The starting design is a 68-residue minibinder modelled against a bacterial GIY-YIG nuclease family protein. Its third helix lies across a largely hydrophobic surface, its second helix touches the edge of that patch, and its tail reaches toward a target strand. Every structure here is computed, and every verdict on binding is a prediction rather than a measurement.

Target sequence: MEKLIQNETDKLISDWKNRKDNLDGLIYLMFTKENDKVIPLYIGKTETIGKGDRNLSVNIKNLHTDFSKFARWGDGYSYHIGDLSAVVLTDHQENKINKKYTDWATSLFQKFPTNSPKLKQEVYFWTKAWGKDDIGIWNDFGKTRLTFLEYLMIGVASSVFPKALLNREGQNRG

Starting binder: DDDDDLEGLSPEDAAIRRRYKRLDRKIKRRVRKGKEVSDDDLIEQFTLWLKMNGANDEENSTRLPLDQ

Predicted starting complex, target first:
């Protein structure tokens, strides 16, 4: 159970329901650790507001309805945060297999397709409900809105960890 | 200004925030002098920022299972 995702998602829904309009969405990171150092694997975001007049985004609605739909290999959902299940299981829908998910599976799993998925190493997930007044990774930029925060994090992580990071867009590899 | 928000933090959290602040000044000084910033300093900045934002709190972070 992803209590962290549940708690942060509930903050967004409360903020939206009460019309406070302070929280832009979730910033999130998949990572591994090496000697207490963070090795980023994937950086992403999910916005609170989707299309239309103040409607919740589809991703936030889906998380609220079923938190087991968070990025879990082998649980069968797709088009979610870090959809690892698209290629890992032997019976997954072939028309939902793409290069992104294949690259993720190659990086993260000992082998695929398989009915007994095993990670190469322990993987961690971090997420935070991100507000309009939150200070980003570099103090000189001050308050940093969600999309810009994601860009800054991807730029730094792709420059320093060019082989580990799975992101392809917004990257700054040498 | 956010550095004055050390009140109410545990000693560990205050130490993390102070170390981040010192590292931020070091990086800014090197950039202003046109010097390179080492990969180790960028890795540490990234790690400290995540810890300040709850990645060091087991209640606010999770991990993917090793086996299914």
């Amino acid at each position: 159970m992803e209590k962290l995702i549940q708690n942060e998602t509930d903050k967004l829904i409360s903020d939206w329901k009460n019309r406070k309009d302070n929280l832009d969405g979730l910033i999130y990171l998949m990572f591994t650790k090496e000697n207490d150092k963070v090795i980023p694997l994937y950086i992403g975001k999910t916005e609170t507001i989707g299309k239309g007049d103040r409607n919740l985004s589809v991703n936030i609605k889906n998380l609220h309805t079923d938190f087991s739909k968070f990025a879990r290999w082998g649980d069968g959902y797709s088009y979610h945060i870090g959809d690892l299940s698209a290629v890992v299981l032997t019976d997954h829908q072939e028309n939902k297999i793409n290069k992104k998910y294949t690259d993720w599976a190659t990086s993260l799993f000992q082998k695929f397709p398989t009915n007994s998925p095993k990670l190469k190493q322990e993987v961690y997930f971090w997420t935070k409900a991100w507000g309009k007044d939150d200070i980003g990774i570099w103090n000189d930029f001050g308050k940093t809105r969600l999309t810009f925060l994601e860009y800054l994090m991807i730029g730094v992580a792709s420059s320093v960890f060019p082989k580990a990071l799975l992101n392809r867009e917004g990257q700054n590899r040498g | 200004d956010d550095d004055d928000d050390l009140e109410g933090l545990s000693p560990e959290d205050a130490a993390i925030r102070r170390r981040y602040k010192r590292l931020d000044r070091k990086i800014k000084r090197r950039v202003r002098k046109g010097k390179e910033v080492s990969d180790d300093d960028l890795i540490e900045q990234f790690t400290l920022w995540l810890k300040m934002n709850g990645a060091n709190d087991e209640e606010n972070s999770t991990r993917l299972p090793l086996d299914q």

On that third helix, Phe46, Trp49 and Leu50 meet target residues including Val38, Trp126, Ile137 and Met153. All changes below are made to the binder.

## Position 66

Suppose we swap in Leu66Ala. Would that be an upgrade? Yes, a predicted upgrade. In the tail, leucine rests against the target's Glu122, whereas alanine makes a backbone hydrogen bond with the target's Leu119. Shedding bulk may let the main chain settle closer. This candidate becomes the current lead.

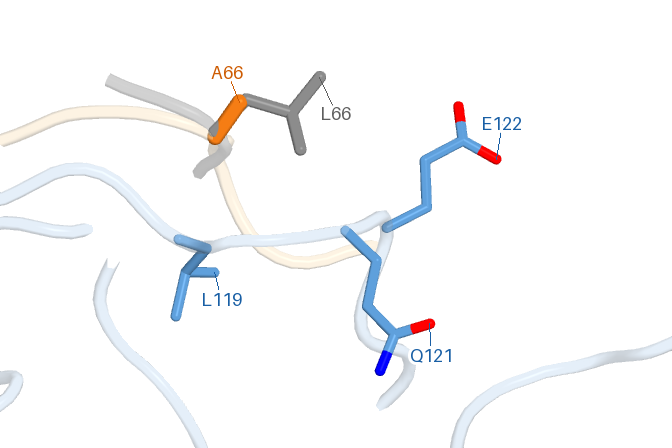
Leu66Ala near target Leu119, Gln121 and Glu122, with the old side chain gray, the new one orange and target residues blue. Each close-up shows one of several predicted models, with close polar atoms joined by dashes; the text goes by what most predictions agree on, which may be fewer bonds.

## Positions 20 and 50

Could Tyr20Gln + Leu50Trp give a tighter hold? No, the modelled hold is far looser. Tyr20, on the second helix, hydrogen-bonds to the backbone of target Ile137; glutamine finds no lasting partner. Trp50 meets the same target residues as leucine: Leu29, Val38 and Trp126. The lost bond or crowding could be responsible.

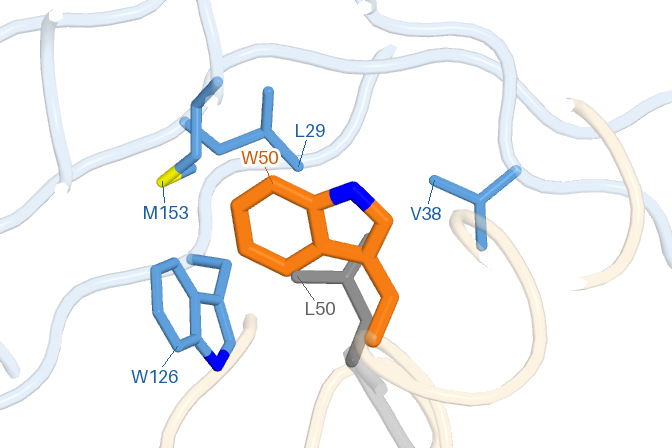
Leu50Trp among target Leu29, Val38, Trp126 and Met153.

## Position 62

True or false: Thr62Val costs some binding. True, in the prediction. Threonine, in the binder's short strand, pairs its backbone with target Phe125. Valine pairs with target Val123 instead, which suggests the strand has slipped out of its former alignment.

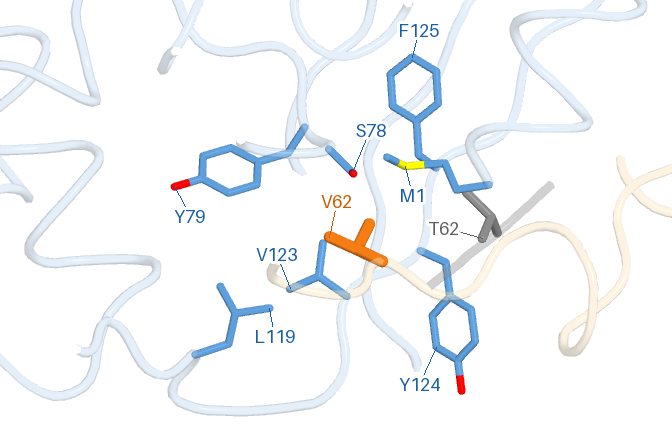
Thr62Val near target Met1, Val123, Tyr124 and Phe125, with the old binder overlaid on the new pose.

## Positions 49 and 62

How would Trp49Tyr + Thr62Val change engagement? Predicted engagement weakens sharply. The smaller tyrosine stays by target Gly136 and Ile137 but loses Trp126, Trp130, Leu149 and Met153. The binder's Val62 also lacks its backbone pairing. Since Thr62Val alone costs less, the underfilled tryptophan site probably adds to the damage.

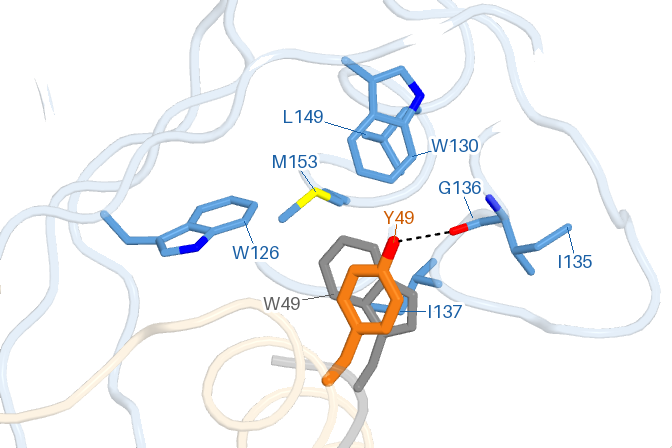
Trp49Tyr among target Trp126, Trp130, Ile137, Leu149 and Met153.

## Position 45

Consider Gln45Leu. Does it raise, lower or preserve binding? It lowers predicted binding greatly. In the current lead, this third-helix glutamine only grazes target Ile137. Leucine gains contact with target Trp138, but the binder's Asp24, Thr47 and Trp49 each lose a hydrogen bond. A greasy side chain here may unsettle nearby polar contacts.

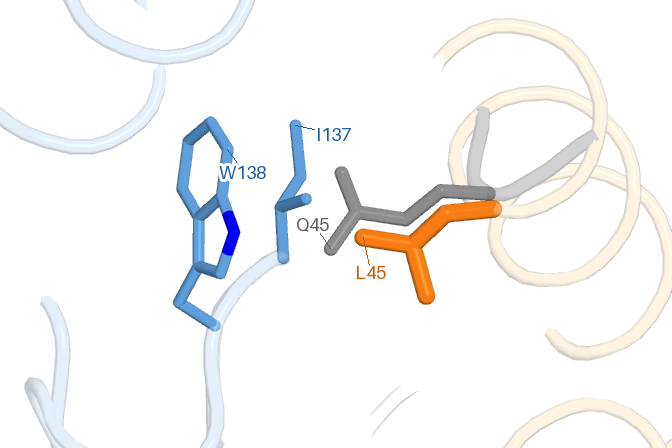
Gln45Leu beside target Ile137 and Trp138.

## Positions 62 and 68

Tell me whether Thr62Trp + Gln68Arg affects binding. It seems to: computed binding weakens. Tryptophan reaches target Leu84, but its backbone pairing moves from target Phe125 to Val123. At the binder's tip, arginine loses glutamine's backbone bond to target Pro117. Either disturbance could matter.

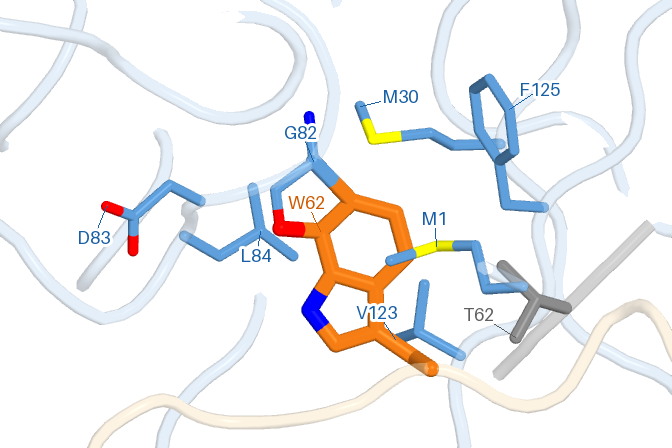
Thr62Trp near target Met1, Leu84, Val123 and Phe125, with the old binder overlaid on the new pose.

## Position 66 again

Would swapping in Ala66Gln be an upgrade? No, the prediction is more of a wash. Glutamine keeps the backbone bond to target Leu119, adds another hydrogen bond and leans against that residue. The extra contacts bring no clear gain, so alanine stays.

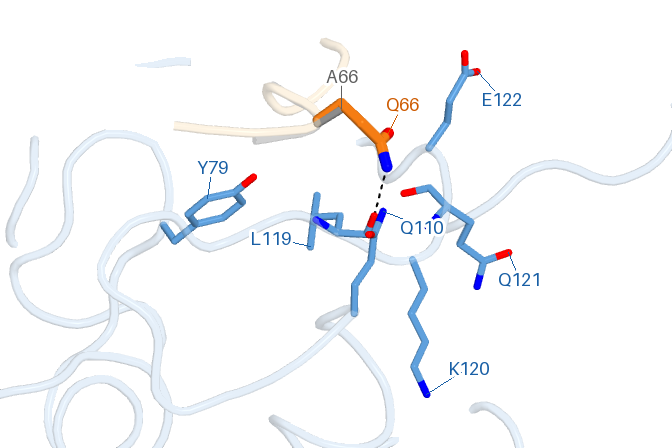
Ala66Gln near target Gln110, Leu119 and Glu122.

## Position 63

Could Arg63Phe tighten the hold? No, it is expected to be much looser. This strand arginine forms a salt bridge with target Glu122 and lies against Tyr124. Phenylalanine loses both and meets target Met30 and Val123 instead. Hydrophobic contact appears a poor substitute for the charge pair.

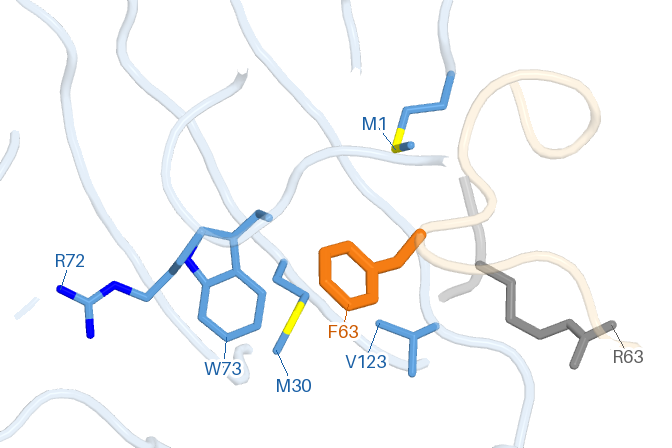
Arg63Phe near target Met30, Trp73 and Val123, with the old binder overlaid on the new pose.

## Positions 53 and 63

True or false: Asn53Ser + Arg63Tyr sacrifices binding. True, and the predicted loss is large. Asn53, on the third helix, hydrogen-bonds to target Trp126 and Lys128, and Arg63 supplies the salt bridge. The candidate cannot be placed reliably on the target, so its new contacts are unknown.

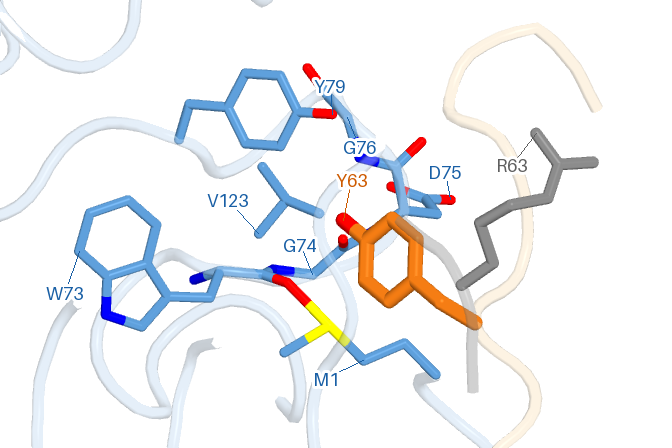
Arg63Tyr near target Met1, Trp73 and Val123, with the variant overlaid on the earlier design's pose.

## Positions 55 and 62

What would Ala55Leu + Thr62Val do to engagement? It strengthens in the model. In the loop after the third helix, alanine only brushes target Trp126, while leucine nestles against Phe31, Val38 and Trp126. The binder's Val62 this time keeps its pairing with target Phe125. Because Thr62Val alone fares worse, leucine's hydrophobic reach is the likely source of the gain. Both changes enter the current lead.

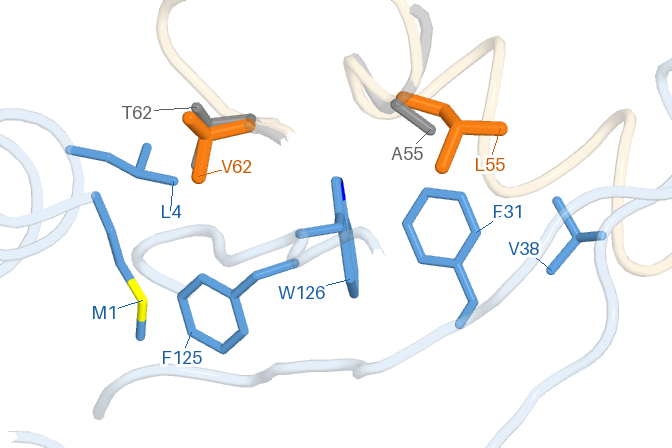
Ala55Leu and Thr62Val with target Met1, Leu4, Phe31, Val38, Phe125 and Trp126.

## Positions 46, 59 and 61

Consider Phe46Met + Glu59Trp + Ser61Asp. Does binding rise, fall or hold? It is predicted to fall steeply. Phe46 touches target Val38, Pro40, Ile137, Met153 and Ala157; methionine keeps only Ile137. In the binder's loop, Trp59 finds no stable contact where glutamate had little, and Asp61 loses serine's hydrogen bond to target Phe125. The pose moves, and the blame cannot be divided.

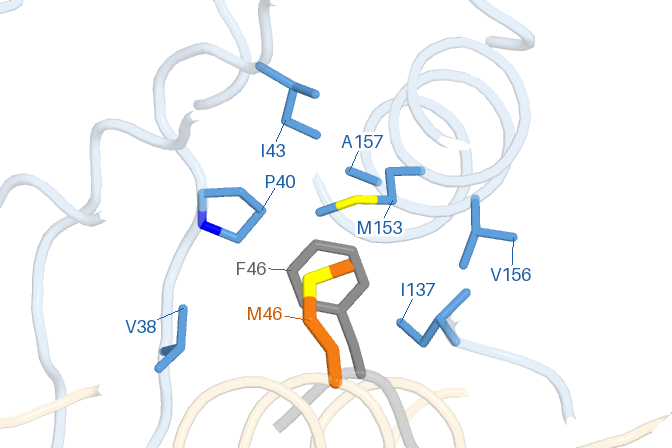
Phe46Met among target Val38, Pro40, Ile137, Met153 and Ala157.

## Positions 60, 64 and 65

Tell me whether Asn60Asp + Leu64Ile + Pro65Phe matters. It seems to: modelled binding drops heavily. These positions flank the binder's strand. Asp60 loses asparagine's hydrogen bonds to target Thr127, and Ile64 loses leucine's backbone pairing with target Val123. Phe65, like proline, makes only glancing contact. The tail appears to peel away.

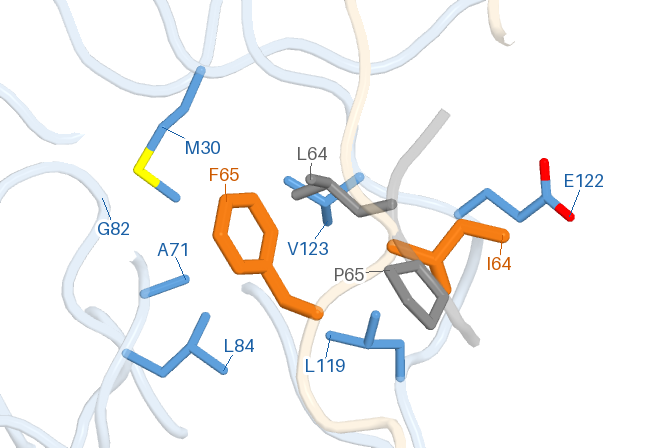
Leu64Ile and Pro65Phe near target Leu84, Leu119 and Val123.

## Positions 64 and 66

Suppose we try Leu64Ile + Ala66Glu. An upgrade? No, predicted binding is about level. Ile64 keeps leucine's contacts with target Met1, Val123 and Phe125, and Glu66 keeps the backbone bond to target Leu119. Isoleucine can evidently fit, which casts suspicion on its companions in the previous candidate. Neither change is kept.

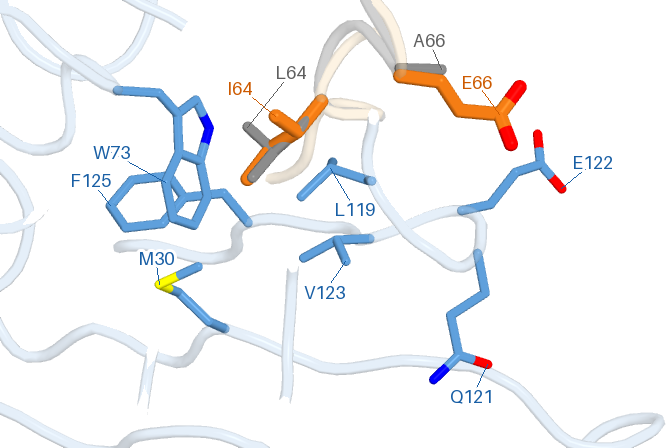
Leu64Ile and Ala66Glu near target Leu119, Val123 and Phe125.

## Positions 28, 43 and 66

Could Lys28Arg + Ile43Ala + Ala66Gln give a tighter hold? Yes, a tighter one is predicted. On the second helix, Arg28 preserves lysine's salt bridge with target Asp140. On the third, Ala43 gives up target Lys37 and Val160 but keeps Phe161. Gln66 again adds contacts with target Leu119, though these made little difference earlier. The contacts do not single out a cause. All three changes join the current lead.

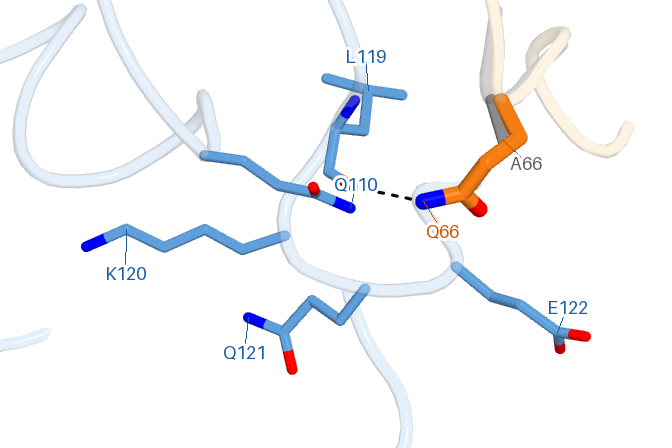
Ala66Gln near target Gln110, Leu119 and Gln121.

## Positions 47 and 63

True or false: Thr47Ile + Arg63Thr gives up binding. True, with a large computed loss. Ile47, on the third helix, still touches target Val38 but lacks the hydroxyl that bonded to its backbone. Thr63 loses the salt bridge with target Glu122, and the binder shifts position. Both polar losses may contribute.

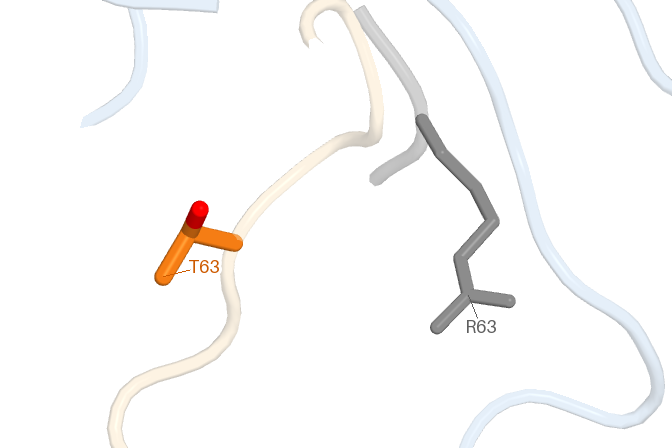
Arg63Thr, with the old binder overlaid on the new pose and no target residue close enough to draw.

## What the target wants

The best design carries Lys28Arg + Ile43Ala + Ala55Leu + Thr62Val + Leu66Gln. It has a confidently modelled interface and is predicted to bind far better than the start.

Final binder: DDDDDLEGLSPEDAAIRRRYKRLDRKIRRRVRKGKEVSDDDLAEQFTLWLKMNGLNDEENSVRLPQDQ

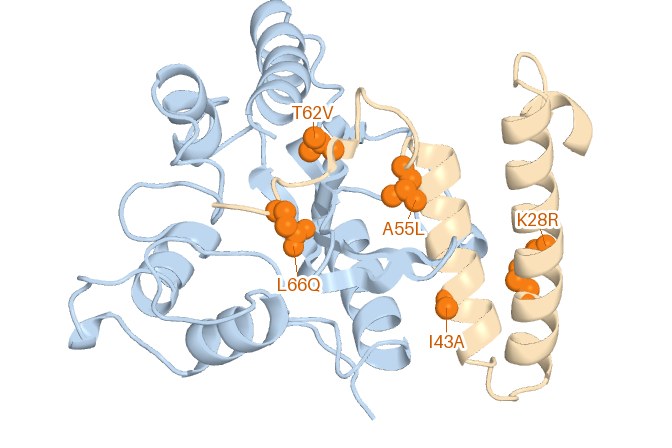
The final complex, with the target pale blue, the binder pale orange and side chains that differ from the start as orange spheres.

The predictions favor a hydrophobic centre on the binder: aromatic Phe46 and Trp49, with leucines at 50 and 55 against the target's Val38 and Trp126. Around it, they favor glutamine over leucine at binder position 45, and keeping the hydrogen bonds of Tyr20, Thr47, Asn53 and Asn60, although those four are only changed in combination. Positive side chains at binder positions 28 and 63 complement target Asp140 and Glu122.

In the tail, the predictions favor backbone pairing from binder positions 62, 64 and 66 to target Phe125, Val123 and Leu119. Position 64 accepts leucine or isoleucine, and 66 accepts alanine, glutamine or glutamate. They argue against shrinking the central aromatics, replacing Arg63 with an uncharged residue, or adding contacts at the price of shifting the strand.